The starting design is an antibody Fv directed at twitching motility protein PilT from Mahella. All structures and outcomes described here, however plausible, are computed rather than measured.

Target sequence: MLNVIFGETGSGKTKKMIDMANKAAESCKGDIVFIDDGKRYMYDLIHQVRFIDASEFKLDDPRVLYGFLCGIIARDFDIDMIFIDDFLKLVNMELDELDEFFSSLDQLSERIGVRIVADVSASPQNIPAFLNKYLIIEE

Starting design: VH: EVQLQQSGAELARPGASVKLSCKASGYNFIKHEIQWVKQRPGQGLEWIGAIDEEIHLRRYIQNFKGKATLTADKSSSTAYMQLSSLASEDSAVYYCARNEFENFHFFMDYWGQGTSVTVSS VL: DIVMTQSPASLSMAIGEKVTIRCITSTDIKDDLNWYQQKPGEPPKLLISEAHKRYPGVPSRFSSSGYGTDFVFTIENMLSEDVADYYCLQSDNRPYTFGGGTKLEIK

This is the structural model for those sequences.
Amino acid sequence: MLNVIFGETGSGKTKKMIDMANKAAESCKGDIVFIDDGKRYMYDLIHQVRFIDASEFKLDDPRVLYGFLCGIIARDFDIDMIFIDDFLKLVNMELDELDEFFSSLDQLSERIGVRIVADVSASPQNIPAFLNKYLIIEE
Amino acid sequence: EVQLQQSGAELARPGASVKLSCKASGYNFIKHEIQWVKQRPGQGLEWIGAIDEEIHLRRYIQNFKGKATLTADKSSSTAYMQLSSLASEDSAVYYCARNEFENFHFFMDYWGQGTSVTVSS
Amino acid sequence: DIVMTQSPASLSMAIGEKVTIRCITSTDIKDDLNWYQQKPGEPPKLLISEAHKRYPGVPSRFSSSGYGTDFVFTIENMLSEDVADYYCLQSDNRPYTFGGGTKLEIK
């Protein structure tokens, strides 16, 4: 299942992502992976969270990111969740390009049973309709 | 061996549409993006767009949004480009090329022979 | 879009001379630069990827260097079969973009 945290830059999305990853690492049986551009937030994550610095792997292309996700999942069957911080900036995509790509990520997530959480920077007033099915719903 | 076989020359009237094909062989079709490149007579190369069938991604340069439509059929290992609302500036040779990824770099390693499109006025 | 400024637009050289072609990019593309050769009536042919890596089968008289925004392509000891158009291409980010091309002729 693909889930999206949506909001403007500086709205606290990365802190929410970090809090979710740390909480999941304490409660989940499987591994928690956190992907970010650079190591700025690495020390905010508890040591059980696997941190991946995207800049070390040239993950700035959606084809490369997709192949990378397939590779780490195929190698480690115990991954429960993958967090991807600042998604549009990471893969150099425009918001209007995400619909079909997110469908591909969601299908990947469903096929292998790994939850993917991405944070996307955009105005809350202009949420594209296709994102509604991925938005995190509070109970 | 890797081969990209393009469809034959097209002669069209202004306002018509044409659909060009690029049949791939010798490799796993969905594992490589197919690029499309335009070249008008006596002019340079212009990147049109690309299709990645595995991740359902289609990219176009701004000038070709609405002009070109990229599709693919993985069962026949064939990529297609439809050009709509043809005008004289669309008269060109159109190439398809395979995008390869090696050592964290993309490059177009195999090219089709090109399809000539002529729009008669 | 990343703008590729290729120079010169045309060049006449004698056989055995050194050919130099430059490509300058509007943004930092690291080493994601490729060079293509195109002869009349033929598709482009990849010569160099990764700013410096010769594609298999490409003669050693072809070379390139550069990083970031400034790239140079060189043919040592020009031969008659090197008469062609040459293009740089950035593959750092889509849309990919070509330089304007260089027409190489024999003097």

Residues are numbered sequentially along each chain. CDR-H2 supplies much of the interface: heavy-chain Ile55 nestles among target Pro62, Arg63, Tyr66 and Phe101, flanked by salt bridges. CDR-H3 phenylalanines rest around target Lys58 and Val64, and light-chain Arg94 pairs with target Asp61. The best design so far is called the reference.

## Variant 1

Heavy-chain Leu57 touches target Pro62, and heavy-chain Arg58 pairs with target Glu100. What do L57F and R58K do?

Result: The variant scores above the start and becomes the reference. Phe57 reaches target Met93 as well as Pro62, while the new lysine gives up the salt bridge. Heavy-chain Arg59 gains a hydrogen bond to the target Asn92 backbone. Broader hydrophobic contact may explain the gain, though neither mutation is tested alone.

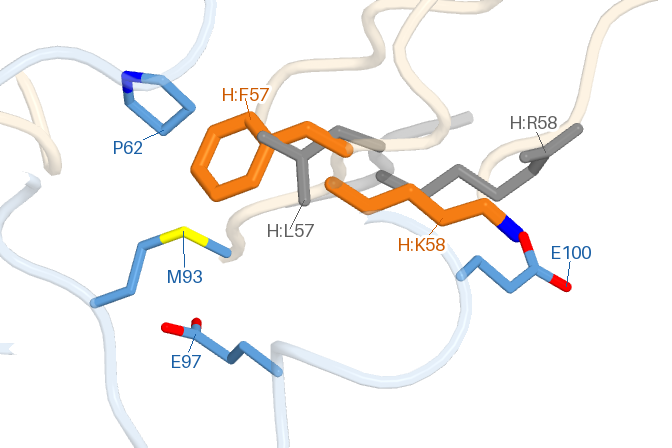
Heavy-chain L57F and R58K beside target Pro62, Met93, Glu97 and Glu100, with old side chains gray, new ones orange and target residues blue. Here and below, any dashes link polar atoms that lie close in one sampled model; the description keeps to bonds found in a majority of the models.

## Variant 2

Heavy-chain Arg59 contacts target Asn92 and Glu97, heavy-chain Phe101 and Phe106 share target Val64, and light-chain Asp32 pairs with target Lys58. How do heavy-chain R59K, F101Y and F106G fare with light-chain D32N?

Result: The ranking is about level, so the reference stays. Lys59 keeps a salt bridge to target Glu97 and Tyr101 hydrogen-bonds to target Asp61, but Gly106 and Asn32 contribute little contact. Gains and losses may cancel.

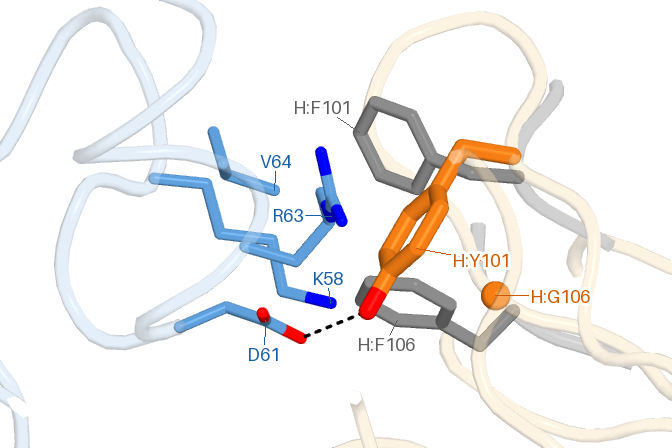
Heavy-chain F101Y and F106G with target Lys58, Asp61, Arg63 and Val64.

## Variant 3

Heavy-chain Asp52 and Glu54 both pair with target Arg63, while heavy-chain Phe57 and Arg59 reach target Met93 and Glu97, respectively. What follows from D52S, E54F, F57I and R59K?

Result: Predicted binding is far weaker, and no reliable pose emerges. Removing both acidic partners of target Arg63 is a plausible cause, although the other mutations may contribute.

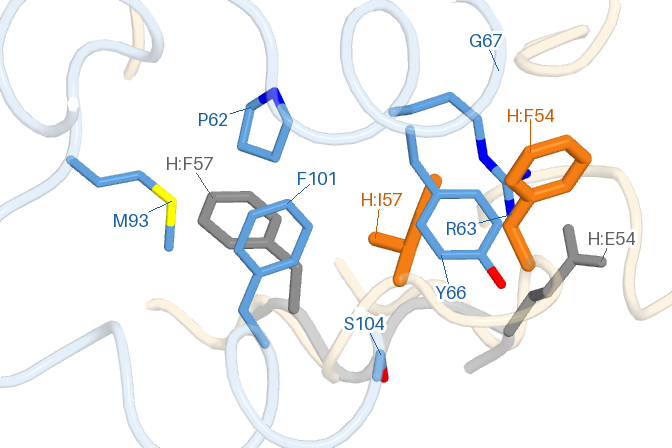
Heavy-chain F57I and E54F, overlaid on the reference pose, near target Pro62, Arg63, Tyr66 and Met93.

## Variant 4

Heavy-chain Ile55 fits against target Pro62, Arg63, Tyr66 and Phe101. What is the effect of I55W?

Result: This variant ranks far lower and cannot be placed with confidence. The bulky indole probably exceeds the available space.

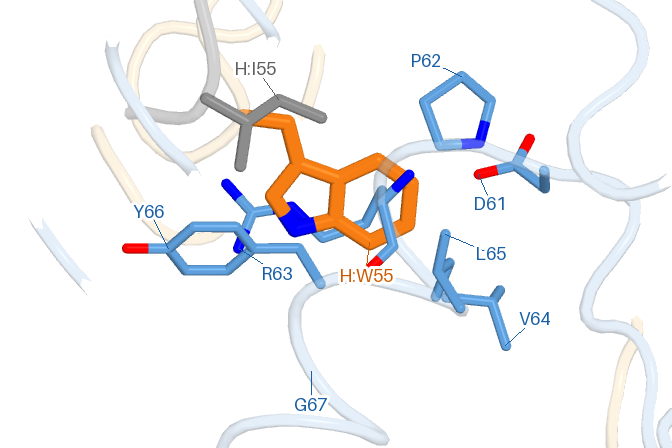
Heavy-chain I55W, overlaid on the reference pose, near target Pro62, Arg63 and Tyr66.

## Variant 5

Heavy-chain Ile55 occupies that same pocket, and light-chain Asp32 pairs with target Lys58. What happens with I55F and D32E?

Result: The pair scores far below the reference, again without a dependable pose. Together with the tryptophan result, this suggests that rings fit poorly at position 55, though D32E could also matter.

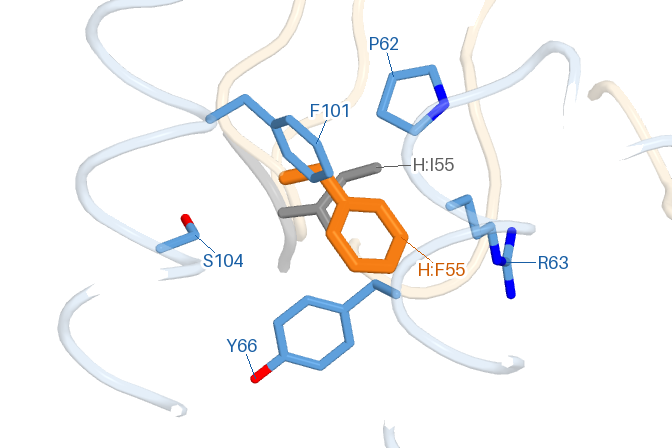
Heavy-chain I55F with target Pro62, Arg63, Tyr66, Phe101 and Ser104.

## Variant 6

Besides filling its pocket, heavy-chain Ile55 hydrogen-bonds through its backbone to target Ser104. Heavy-chain Phe104 leans on target Phe57. Where do I55T and F104I rank?

Result: They rank lower. Thr55 keeps the backbone bond but loses target Pro62, and Ile104 lies against target Lys58 instead. Heavy-chain His56 also loses its hydrogen bond. A smaller, polar residue likely suits the pocket less well.

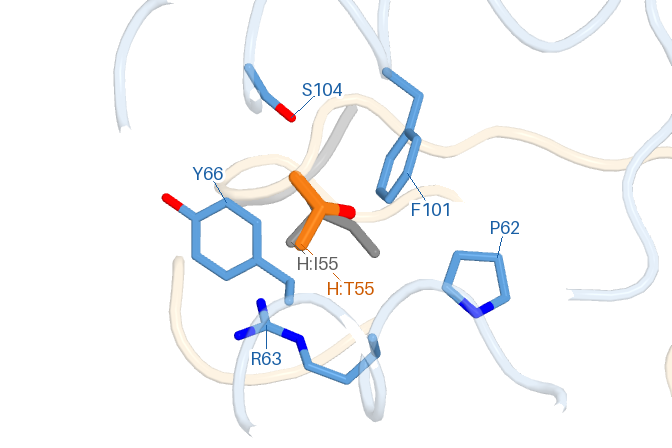
Heavy-chain I55T among target Pro62, Arg63, Tyr66, Phe101 and Ser104.

## Variant 7

Heavy-chain His56 touches target Glu100 and hydrogen-bonds to target Ser104. How does H56R compare?

Result: Predicted binding is stronger, making this the new reference. Arg56 lies against both residues, forms a salt bridge with Glu100 and adds a backbone-to-backbone hydrogen bond with target Phe101. Its long, positive side chain probably helps by pairing with the acid that heavy-chain Arg58 once engaged.

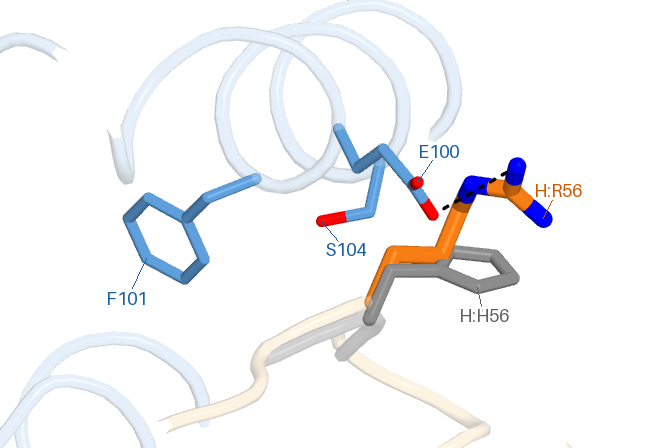
Heavy-chain H56R with target Glu100, Phe101 and Ser104.

## Variant 8

Heavy-chain Ile55 sits by target Pro62, while heavy-chain Arg59 bonds to the target Asn92 backbone and pairs with target Glu97. What do I55T and R59Q bring?

Result: The variant scores below the reference. Thr55 again loses Pro62, Gln59 makes only a hydrogen bond to Glu97, and heavy-chain Arg56 loses its backbone bond. Both reduced packing and the missing charge may count.

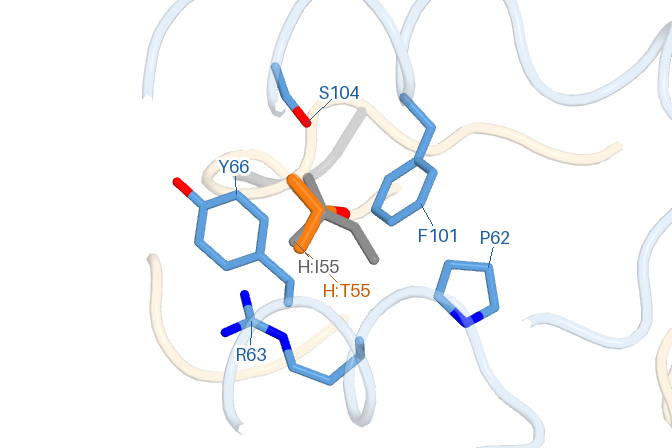
Heavy-chain I55T beside target Pro62, Arg63, Tyr66, Phe101 and Ser104.

## Variant 9

Light-chain Asn93 hydrogen-bonds to target Asn92. What does N93T do?

Result: Predicted binding is essentially unchanged, and the reference stays. Thr93 only grazes Asn92, so that bond appears dispensable, perhaps because water can replace it.

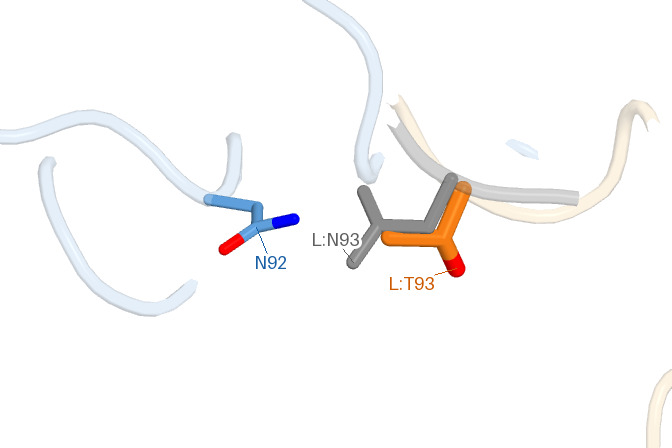
Light-chain N93T with target Asn92.

## Variant 10

Heavy-chain Glu54, Phe57 and Phe101 contact target Arg63, Met93 and Val64, respectively, and light-chain Asp32 pairs with target Lys58. How do heavy-chain E54D, F57L and F101L fare with light-chain D32N?

Result: The combination ranks lower. Asp54 and Leu101 keep their partners, but Leu57 no longer reaches Met93 and Asn32 loses the salt bridge. A backbone hydrogen bond from heavy-chain Ile30 to target Arg63 also disappears. Several modest losses probably add up.

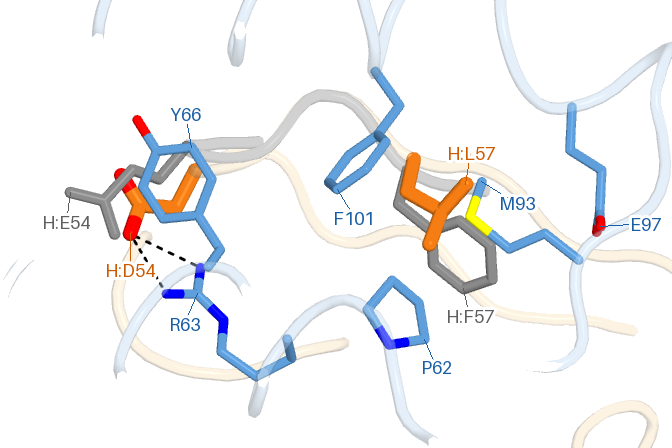
Heavy-chain F57L and E54D near target Pro62, Arg63, Tyr66 and Met93.

## Variant 11

Heavy-chain Glu54 pairs with target Arg63, heavy-chain Phe101 and Phe106 cover target Val64, and light-chain Asn93 bonds to target Asn92. What comes of heavy-chain E54S, F101I and F106L plus light-chain N93P?

Result: Predicted binding is much weaker, with no trustworthy pose to inspect. As in variant 3, an acid facing Arg63 is removed, but the lost rings or a proline-constrained loop could also be responsible.

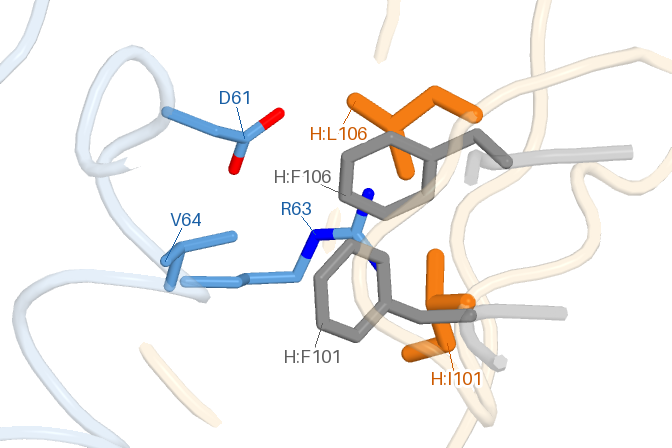
Heavy-chain F106L and F101I with target Asp61, Arg63 and Val64.

## Variant 12

Light-chain Arg94 forms a salt bridge with target Asp61. What is the effect of R94S?

Result: It scores far below the reference. The pose shifts, Ser94 makes backbone hydrogen bonds to target Asp19 and Lys23, and heavy-chain Ile30 and Glu54 leave target Arg63. In this sequence, the arginine seems to help hold the binder in position.

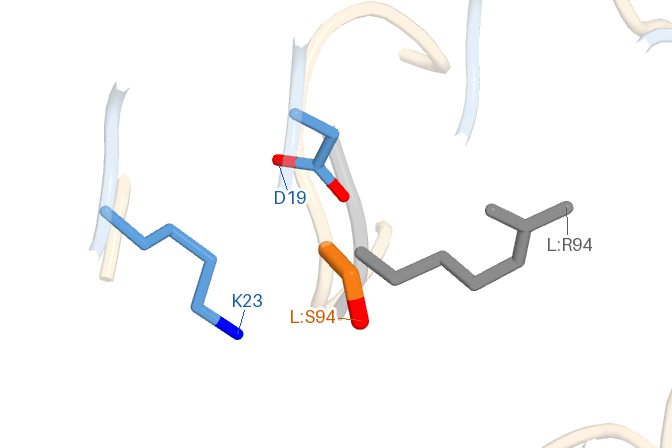
Light-chain R94S near target Asp19 and Lys23, with the reference overlaid on the variant's pose.

## Variant 13

Heavy-chain Glu33 and Ile34 have no lasting target contact, while light-chain Asn93 and Arg94 engage target Asn92 and Asp61. Where do heavy-chain E33S and I34M with light-chain N93T and R94S rank?

Result: They rank higher, and all four enter the reference. Ser33 and Met34 still lack steady contacts, Thr93 and Ser94 merely brush target Asn92, and heavy-chain Phe57 adds contact with target Glu97. These contacts do not explain why R94S is now tolerated. Conceivably, removing Glu33 offsets the lost positive charge near an acidic surface, but that idea is untested.

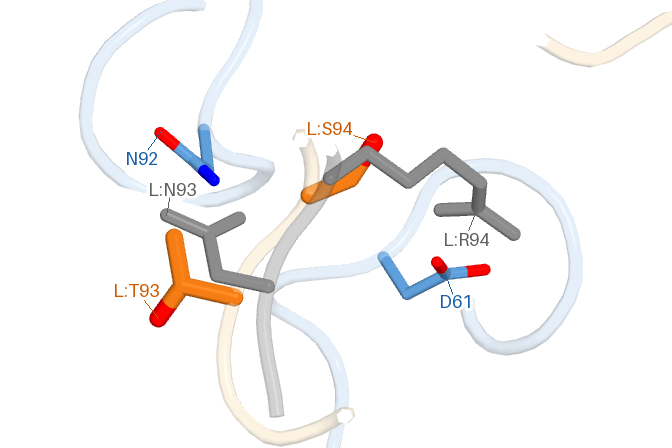
Light-chain R94S and N93T with target Asp61 and Asn92.

## Variant 14

Heavy-chain Ile55 still lies against target Pro62, Arg63, Tyr66 and Phe101. How does I55V compare?

Result: Predicted binding is weaker. Val55 keeps the same partners, while at target Arg63 heavy-chain Glu54 loses packing and heavy-chain Lys31 gains a backbone hydrogen bond. Being one carbon smaller, valine probably fills the pocket less snugly.

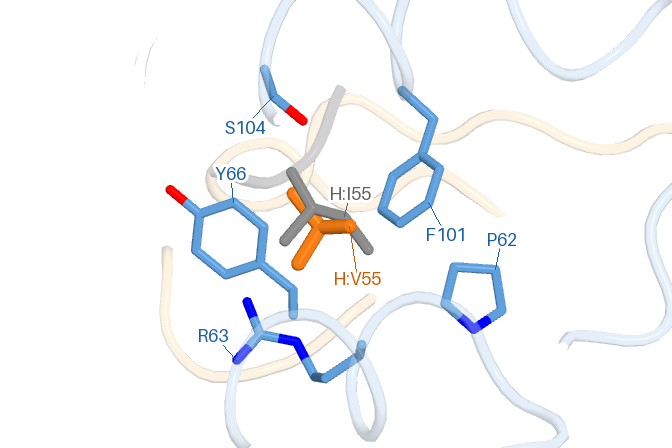
Heavy-chain I55V among target Pro62, Arg63, Tyr66, Phe101 and Ser104.

## Variant 15

Heavy-chain Asp52 and Ile55 meet target Arg63, while heavy-chain Phe101 and Phe104 touch target Val64 and Lys58. What follows from D52Y, I55T, F101Y and F104Y?

Result: The variant ranks far lower and docks differently. Tyr52 and Thr55 lie by target Ser27, and Tyr101 and Tyr104 by target Asp19. Losing both a salt bridge and the pocket isoleucine may undermine the original site.

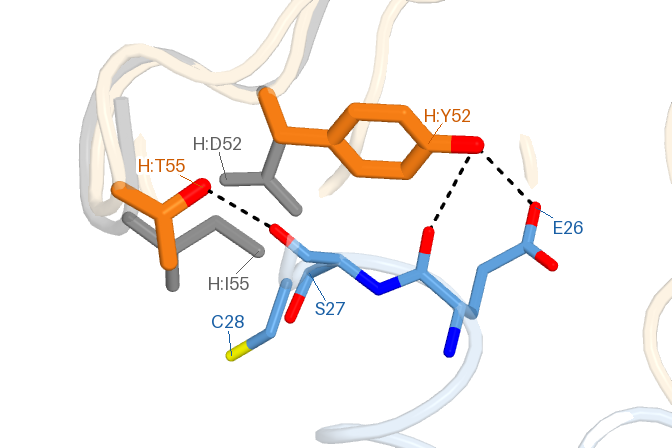
Heavy-chain I55T and D52Y near target Glu26, Ser27 and Cys28, with the reference overlaid on the variant's pose.

## The overall best design

Variant 13 is the best design, scoring far above the start with a confidently predicted interface. It carries heavy-chain E33S, I34M, H56R, L57F and R58K, plus light-chain N93T and R94S.

Final sequence: VH: EVQLQQSGAELARPGASVKLSCKASGYNFIKHSMQWVKQRPGQGLEWIGAIDEEIRFKRYIQNFKGKATLTADKSSSTAYMQLSSLASEDSAVYYCARNEFENFHFFMDYWGQGTSVTVSS VL: DIVMTQSPASLSMAIGEKVTIRCITSTDIKDDLNWYQQKPGEPPKLLISEAHKRYPGVPSRFSSSGYGTDFVFTIENMLSEDVADYYCLQSDTSPYTFGGGTKLEIK

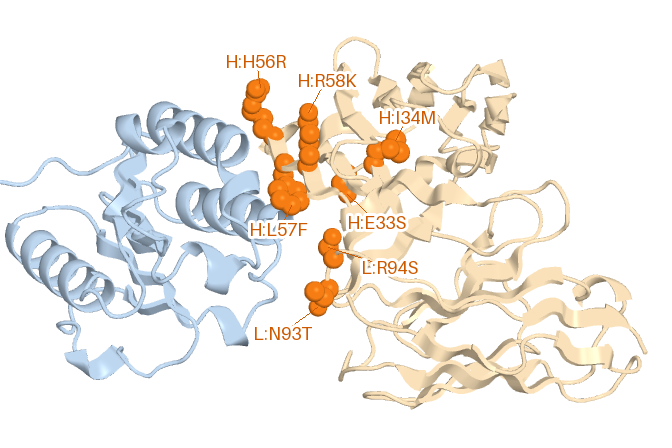
The final complex, with the target pale blue, the binder pale orange and side chains that differ from the start as orange spheres.

## What this target wants

The predictions favor a hydrophobic CDR-H2 center bordered by complementary charges. On the heavy chain, that means isoleucine at 55, phenylalanine at 57 reaching target Met93, acids at 52 and 54 for target Arg63, and positive residues at 56 and 59 for target Glu100 and Glu97. CDR-H3 aromatics cover target Lys58, Asp61 and Val64, and light-chain Asp32 adds a salt bridge, although this region appears more adaptable.

The predictions disfavor enlarging, shrinking or adding polarity to heavy-chain Ile55, as well as combinations that strip the acids facing target Arg63. They also argue against removing light-chain Arg94 alone, since serine there scores well only alongside the other mutations of variant 13.